The target is a sensor histidine kinase from Acidisarcina polymorpha.

Target sequence: MLQNAITKTGSLTARSFPNVPRNDPAPESLIAVGRMVAFISHDLRQPLSAILANAEFLSRSDLSEVQRFAYYQEIRRDIYRINELIGYLLECSKGR

Starting binder sequence: SAAAAKAGLASAMSLLRQVRSGLDEVSDILSEVVEALEDADDDDDDDIEEDLEYTRKIMSRLDSLADTIDEVLDILDDKIN

Structure prediction before any mutation:
Amino acid sequence: MLQNAITKTGSLTARSFPNVPRNDPAPESLIAVGRMVAFISHDLRQPLSAILANAEFLSRSDLSEVQRFAYYQEIRRDIYRINELIGYLLECSKGR
Amino acid sequence: SAAAAKAGLASAMSLLRQVRSGLDEVSDILSEVVEALEDADDDDDDDIEEDLEYTRKIMSRLDSLADTIDEVLDILDDKIN
């Protein structure tokens, strides 16, 4: 990406050639990390809300053994999903 | 600009801190479930002990997830500072 070729339309550089390195890559690296963290943090909300709801059911209801087992299995599934997303988050934070 | 990139990352970290707080909320609720099950387990009920095992495993996994999120937040904070 050549800086002079882009100056008159500046806002279009987002689709430019990312394999042209800059002398200071920190701002582009921070933007990419920030976007990924926001994306993953947003996706973490759904399984977290599900676990919260199921934990509240476990704490507030007189449940049968079948119902309790079902809630534990749902929580286990959501924990697996959170663990997967957090794994991506950790790798992203390390620059991987 | 570098300042704009850091502000964007800080904003994203705020969302992650909200998730981190949600994990504490779940752990607090499950701690109450453990206390209720322990109070009901005067006769070493096999079903209650199984429920305790499941609940404690979930809480242990939540602690591990929280630790990893705290590590991520520390790494990202170093990028801003």

All structures and outcomes described here come from computation, and none was measured in an experiment.

What happens in the first round, when the binder's Val19 is mutated to Phe? The valine sits in the binder's first helix, against the target's Leu44 and Leu48.

Prediction: The mutation is computed to be favorable, and this becomes the best design so far. Phe19 keeps both leucines and also reaches the target's Ile82, although the binder's Leu15 and Leu23 lose their contacts. The larger ring probably fills hydrophobic space that valine leaves empty.

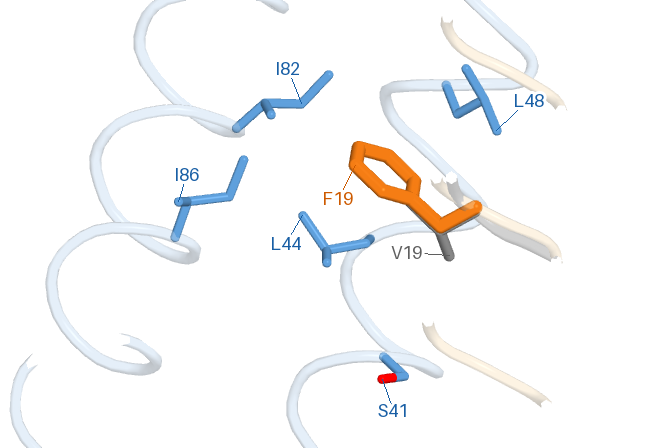
Val19 to Phe near the target's Leu44, Leu48 and Ile82, with the old side chain in gray, the new one in orange and target residues in blue. These views use one predicted model apiece and draw its polar contacts as dashes; a bond that most other predictions lack is treated as absent in the text.

How does the binder respond to Thr55 to Met together with Val72 to Arg? In its second helix, Thr55 hydrogen-bonds to the target's Tyr72, while Val72 rests on the target's Leu89 and Leu90.

Prediction: The pair is computed to be strongly unfavorable and is dropped. No reliable binding pose emerges. Losing the hydrogen bond or pushing a charge against leucines could each be responsible.

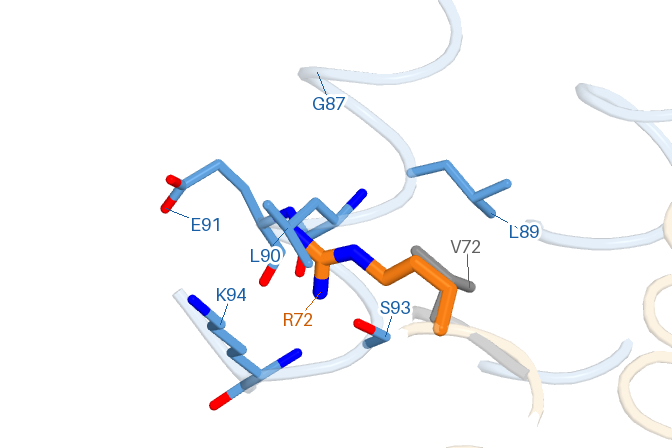
Val72 to Arg, overlaid on the earlier design's pose, near the target's Leu89 and Leu90.

What does Phe19 to Ser do? The binder's ring currently touches the target's Leu44, Leu48 and Ile82.

Prediction: This is computed to be very unfavorable, so Phe19 stays. Serine reaches only Leu44. The binder's Leu15 and Leu23 pick up the target's His42 and Leu48, respectively, but that apparently cannot make up for a small polar group in a hydrophobic patch.

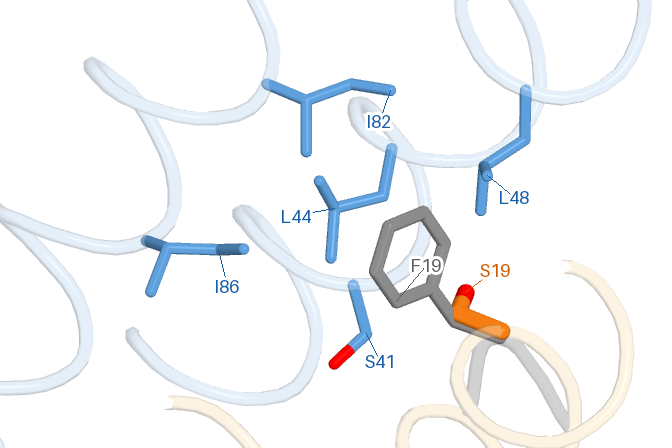
Phe19 to Ser, with the target's Leu44, Leu48 and Ile82.

What comes of Ala5 to Val plus Leu30 to Ile? In the binder's first helix, Ala5 nestles against the target's Pro27, Leu30 and Ile31, and the binder's own Leu30 meets the target's Ala55.

Prediction: The computed effect is strongly unfavorable, and neither mutation is kept. The complex has no dependable pose. Both new side chains branch close to the backbone, which may crowd snug sites or strain the helix.

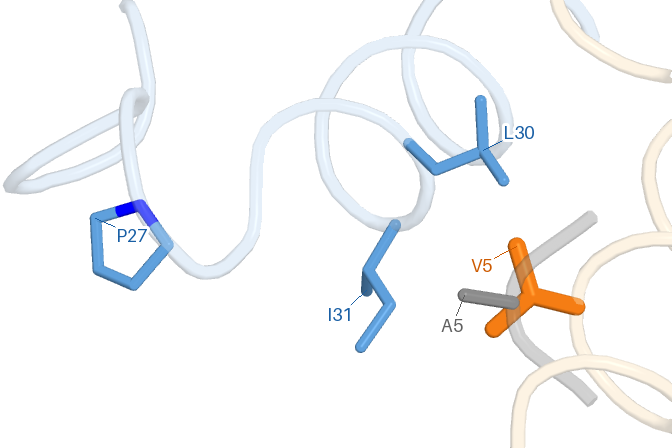
Ala5 to Val beside the target's Pro27, Leu30 and Ile31.

How do Lys57 to Glu and Val72 to Ile fare together? The binder's Lys57 has no consistent partner on the target, and its Val72 lies against the target's Leu89 and Leu90.

Prediction: Together they are computed to be favorable, and both carry forward. Glu57 forms a salt bridge with the target's Arg76, which the binder's Tyr54 now touches too. Ile72 holds the same leucines with a little more bulk. The gain could come from the charge pairing, fuller packing or both.

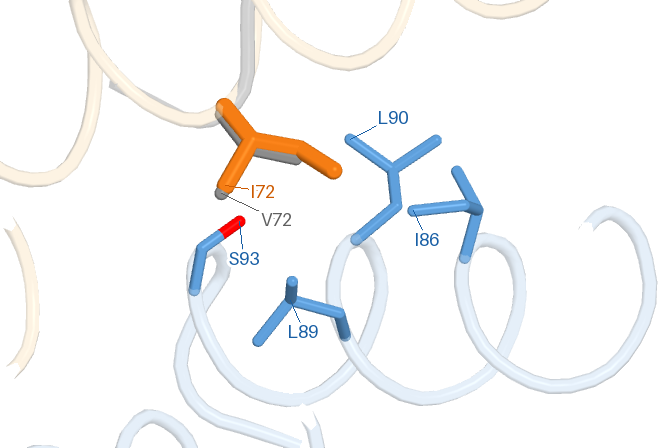
Val72 to Ile, with the target's Ile86, Leu89 and Leu90.

What about Gly22 to Asn with Glu25 to Ala? Midway along the binder's first helix, Gly22 only grazes the target's Leu48 and Leu52, while Glu25 leans on Leu52.

Prediction: This variant is computed to be highly unfavorable and is discarded. Asn22 presses on Leu48, and Ala25 has no lasting contact. A polar amide may be a poor fit against leucine, or the lost packing on Leu52 may be the cost.

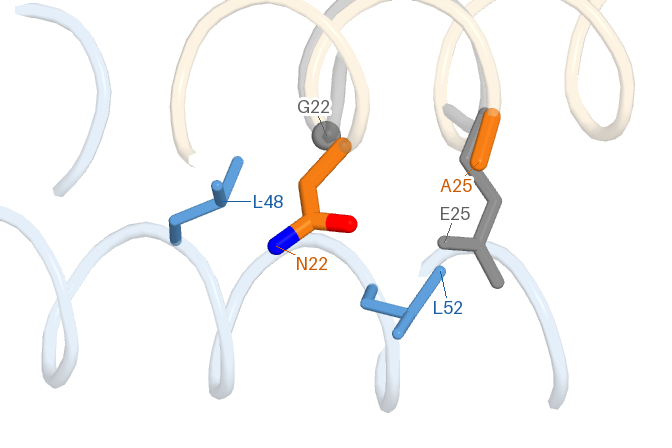
Gly22 to Asn and Glu25 to Ala, facing the target's Leu48 and Leu52.

What follows from Leu9 to Asp? This leucine in the binder's first helix covers the target's Gly34.

Prediction: A strongly unfavorable effect is computed, with no trustworthy pose, and Leu9 remains. Glycine leaves a shallow hollow that a leucine can fill, whereas aspartate would probably bury a charge there without a partner.

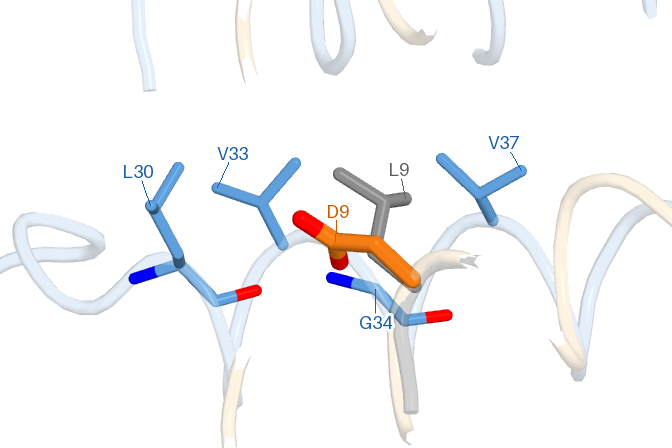
Leu9 to Asp near the target's Val33, Gly34 and Val37.

How does Phe19 to Val play out now that the binder carries Glu57 and Ile72? The ring spans the target's Leu44, Leu48 and Ile82.

Prediction: The reversal is computed to be unfavorable, so phenylalanine is retained. Valine keeps the leucines but misses Ile82. Elsewhere, the binder's Ala12 gains the target's Gly34, and its Ile58 loses the target's Ile79. The penalty is milder than with serine, suggesting that both hydrophobicity and size count here.

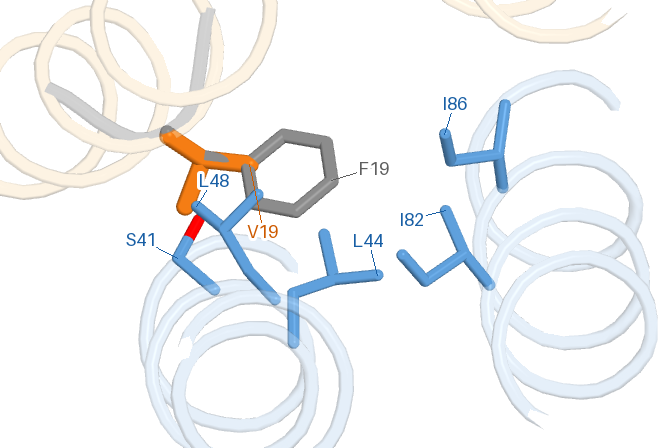
Phe19 to Val, with the target's Leu44, Leu48 and Ile82.

What is the effect of Ser1 to Trp alongside Glu71 to Val? Ser1, at the binder's tip, brushes the target's Pro27, and Glu71 in the second helix makes only slight contact with the target's Leu90 and Lys94.

Prediction: The combination is computed to be strongly unfavorable and is set aside. No convincing pose is found, and such light original contacts do not explain why.

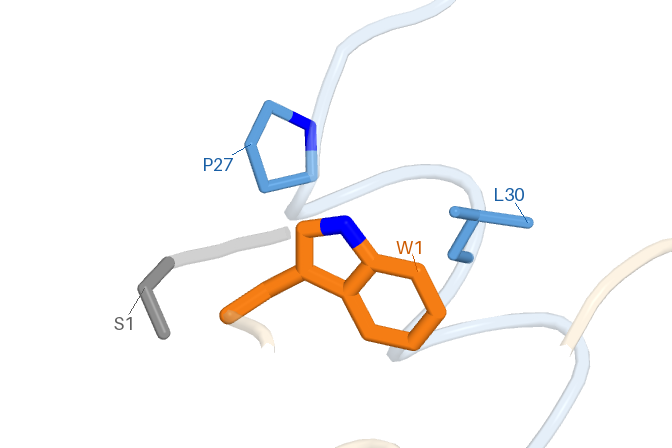
Ser1 to Trp near the target's Pro27 and Leu30.

Where does Tyr54 to Lys lead? This ring on the binder's second helix lies against the target's Phe69, Tyr72 and Arg76.

Prediction: The mutation is computed to be roughly neutral, and the best design so far keeps Tyr54. Lysine loses Phe69 but still touches Tyr72 and Arg76. Its long carbon chain may replace enough of the ring's packing.

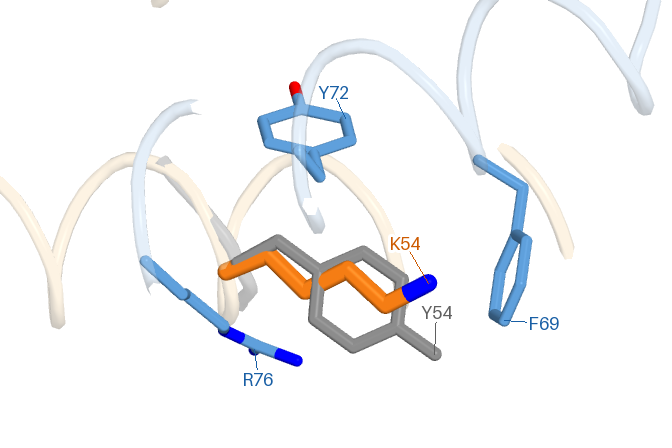
Tyr54 to Lys among the target's Phe69, Tyr72 and Arg76.

What happens with Val26 to Phe? The valine, in the binder's first helix, fits against the target's Ile51 and Leu52.

Prediction: This one is computed to be very unfavorable, so Val26 stays. The binder no longer settles into a reliable pose. Unlike position 19, this site probably has no spare room for a ring.

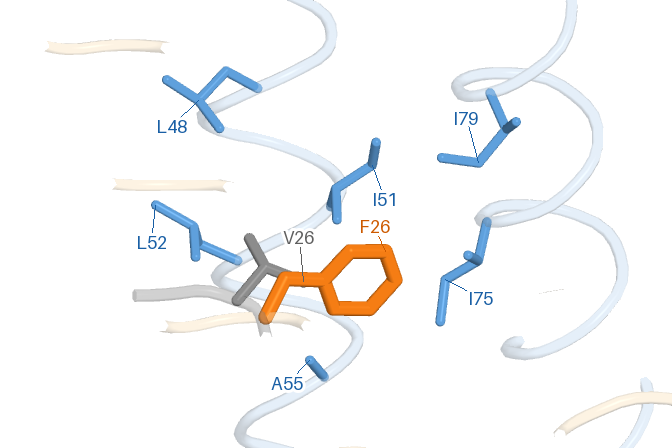
Val26 to Phe, with the target's Leu48, Ile51, Leu52 and Ala55.

What if Val33 to Ile is combined with Tyr54 to Lys? The binder's Val33 touches the target's Leu58 and Ser59, and its Tyr54 meets Phe69, Tyr72 and Arg76 on the target.

Prediction: The result is computed to be about neutral, and neither is adopted. Ile33 keeps the same partners, Lys54 holds only Tyr72, and the binder's Leu30 slips off the target's Ala55. Since Lys54 alone made little difference, isoleucine at 33 seems to be tolerated without adding much.

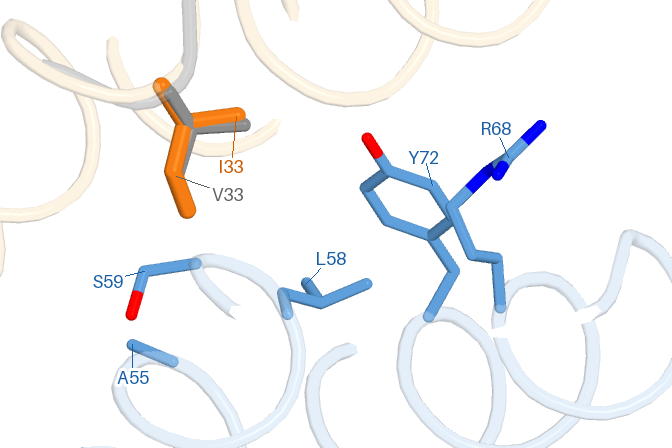
Val33 to Ile beside the target's Leu58 and Ser59.

How do Leu37 to Arg and Ile75 to Val turn out? The binder's Leu37 skims the target's Arg68 and Tyr72, while its Ile75 rests on the target's Ser93 and Lys94.

Prediction: Essentially no change is computed, and the best design so far stands. Arg37 makes a salt bridge with the target's Glu65 but also lies against the like-charged Arg68. Val75 keeps Ser93 and lets go of Lys94. The gains and losses may simply cancel.

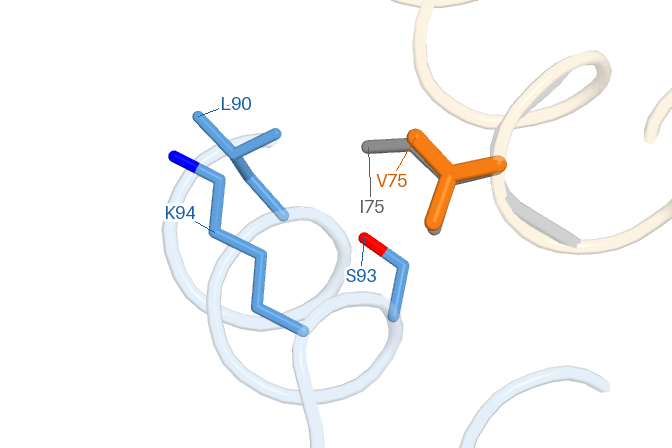
Ile75 to Val near the target's Leu90, Ser93 and Lys94.

What do Leu65 to Ile and Ile69 to Val bring? In the binder's second helix, Leu65 contacts the target's Ile82 and Asn83, and Ile69 contacts its Ile86.

Prediction: This round is computed to be favorable, and both mutations join the best design so far. Each new residue has the same partners as before, so the contacts do not explain the gain. A subtly better fit is plausible, though neither mutation can be credited alone.

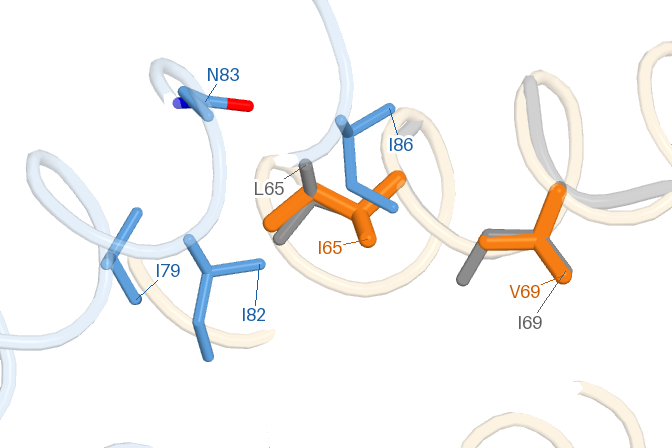
Leu65 to Ile and Ile69 to Val, facing the target's Ile82, Asn83 and Ile86.

What does the binder make of Leu15 to Tyr? The leucine, in its first helix, sits on the target's Ala38.

Prediction: The swap is computed to be close to neutral and is not kept. Tyr15 leaves Ala38 and only grazes the target's Ser41, while the binder's Glu25 is no longer close to the target's like-charged Glu56. Position 15 may be peripheral enough to accept either side chain.

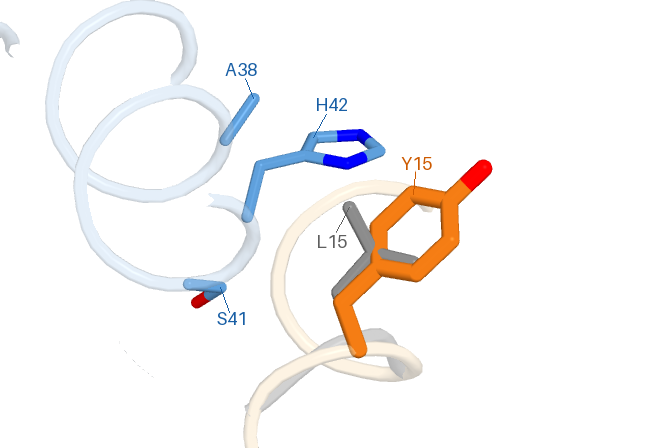
Leu15 to Tyr near the target's Ala38, Ser41 and His42.

And how do Leu16 to Phe and Ile65 to Arg behave together? The binder's Leu16 touches the target's Leu89, and its Ile65 touches the target's Ile82 and Asn83.

Prediction: They are computed to be strongly unfavorable, and both are rejected. Phe16 adds the target's Leu44, while Arg65 hydrogen-bonds to Asn83 and trades Ile82 for Ile86. The binder's Leu15 loses the target's Ala38, and its Glu25 moves away from the target's Glu56. A charge among isoleucines may cost more than the hydrogen bond returns, or the new ring may crowd the interface.

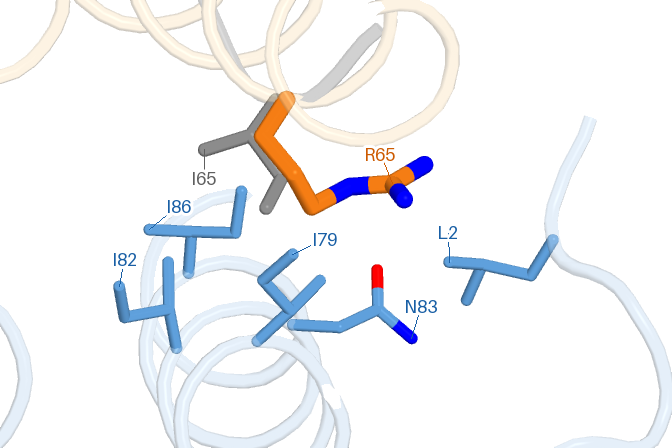
Ile65 to Arg, with the target's Ile82, Asn83 and Ile86.

The best design overall carries Val19 to Phe, Lys57 to Glu, Leu65 to Ile, Ile69 to Val and Val72 to Ile. It is computed to be far more favorable than the starting binder, with a confidently predicted interface.

Final binder sequence: SAAAAKAGLASAMSLLRQFRSGLDEVSDILSEVVEALEDADDDDDDDIEEDLEYTREIMSRLDSIADTVDEILDILDDKIN

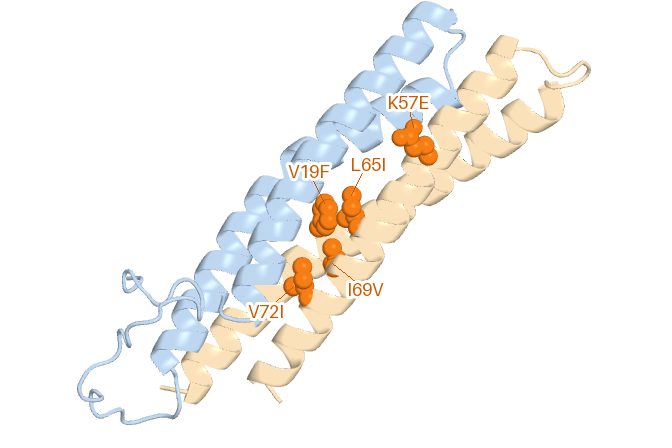
The final complex, with the target in pale blue, the binder in pale orange and the side chains that differ from the start as orange spheres.

For this target, the predictions favor two binder helices with hydrophobic faces closely matched in size to its surface. On the first, they favor a large nonpolar residue at 19, with phenylalanine bridging the target's Leu44, Leu48 and Ile82. They also favor leucine at 9 over the target's Gly34 and a compact valine at 26 against its Ile51 and Leu52. Keeping the binder's Ala5, Gly22, Glu25 and Leu30 looks prudent, though these were only changed in pairs.

On the second helix, the favored design lays Ile65, Val69 and Ile72 along the target's Ile82, Ile86, Leu89 and Leu90. Its polar contacts include Glu57 with the target's Arg76, Asp51 with the target's Arg68 and Thr55 with the target's Tyr72, none tested alone. Binder positions 15, 33 and 54 appear more forgiving.

The predictions argue against a small side chain at 19, a ring at 26 and a charge at 9. Arginine at 65 or 72 is also suspect, although each came with another mutation. Charged groups seem best placed at the rim of the hydrophobic face, opposite a complementary charge on the target.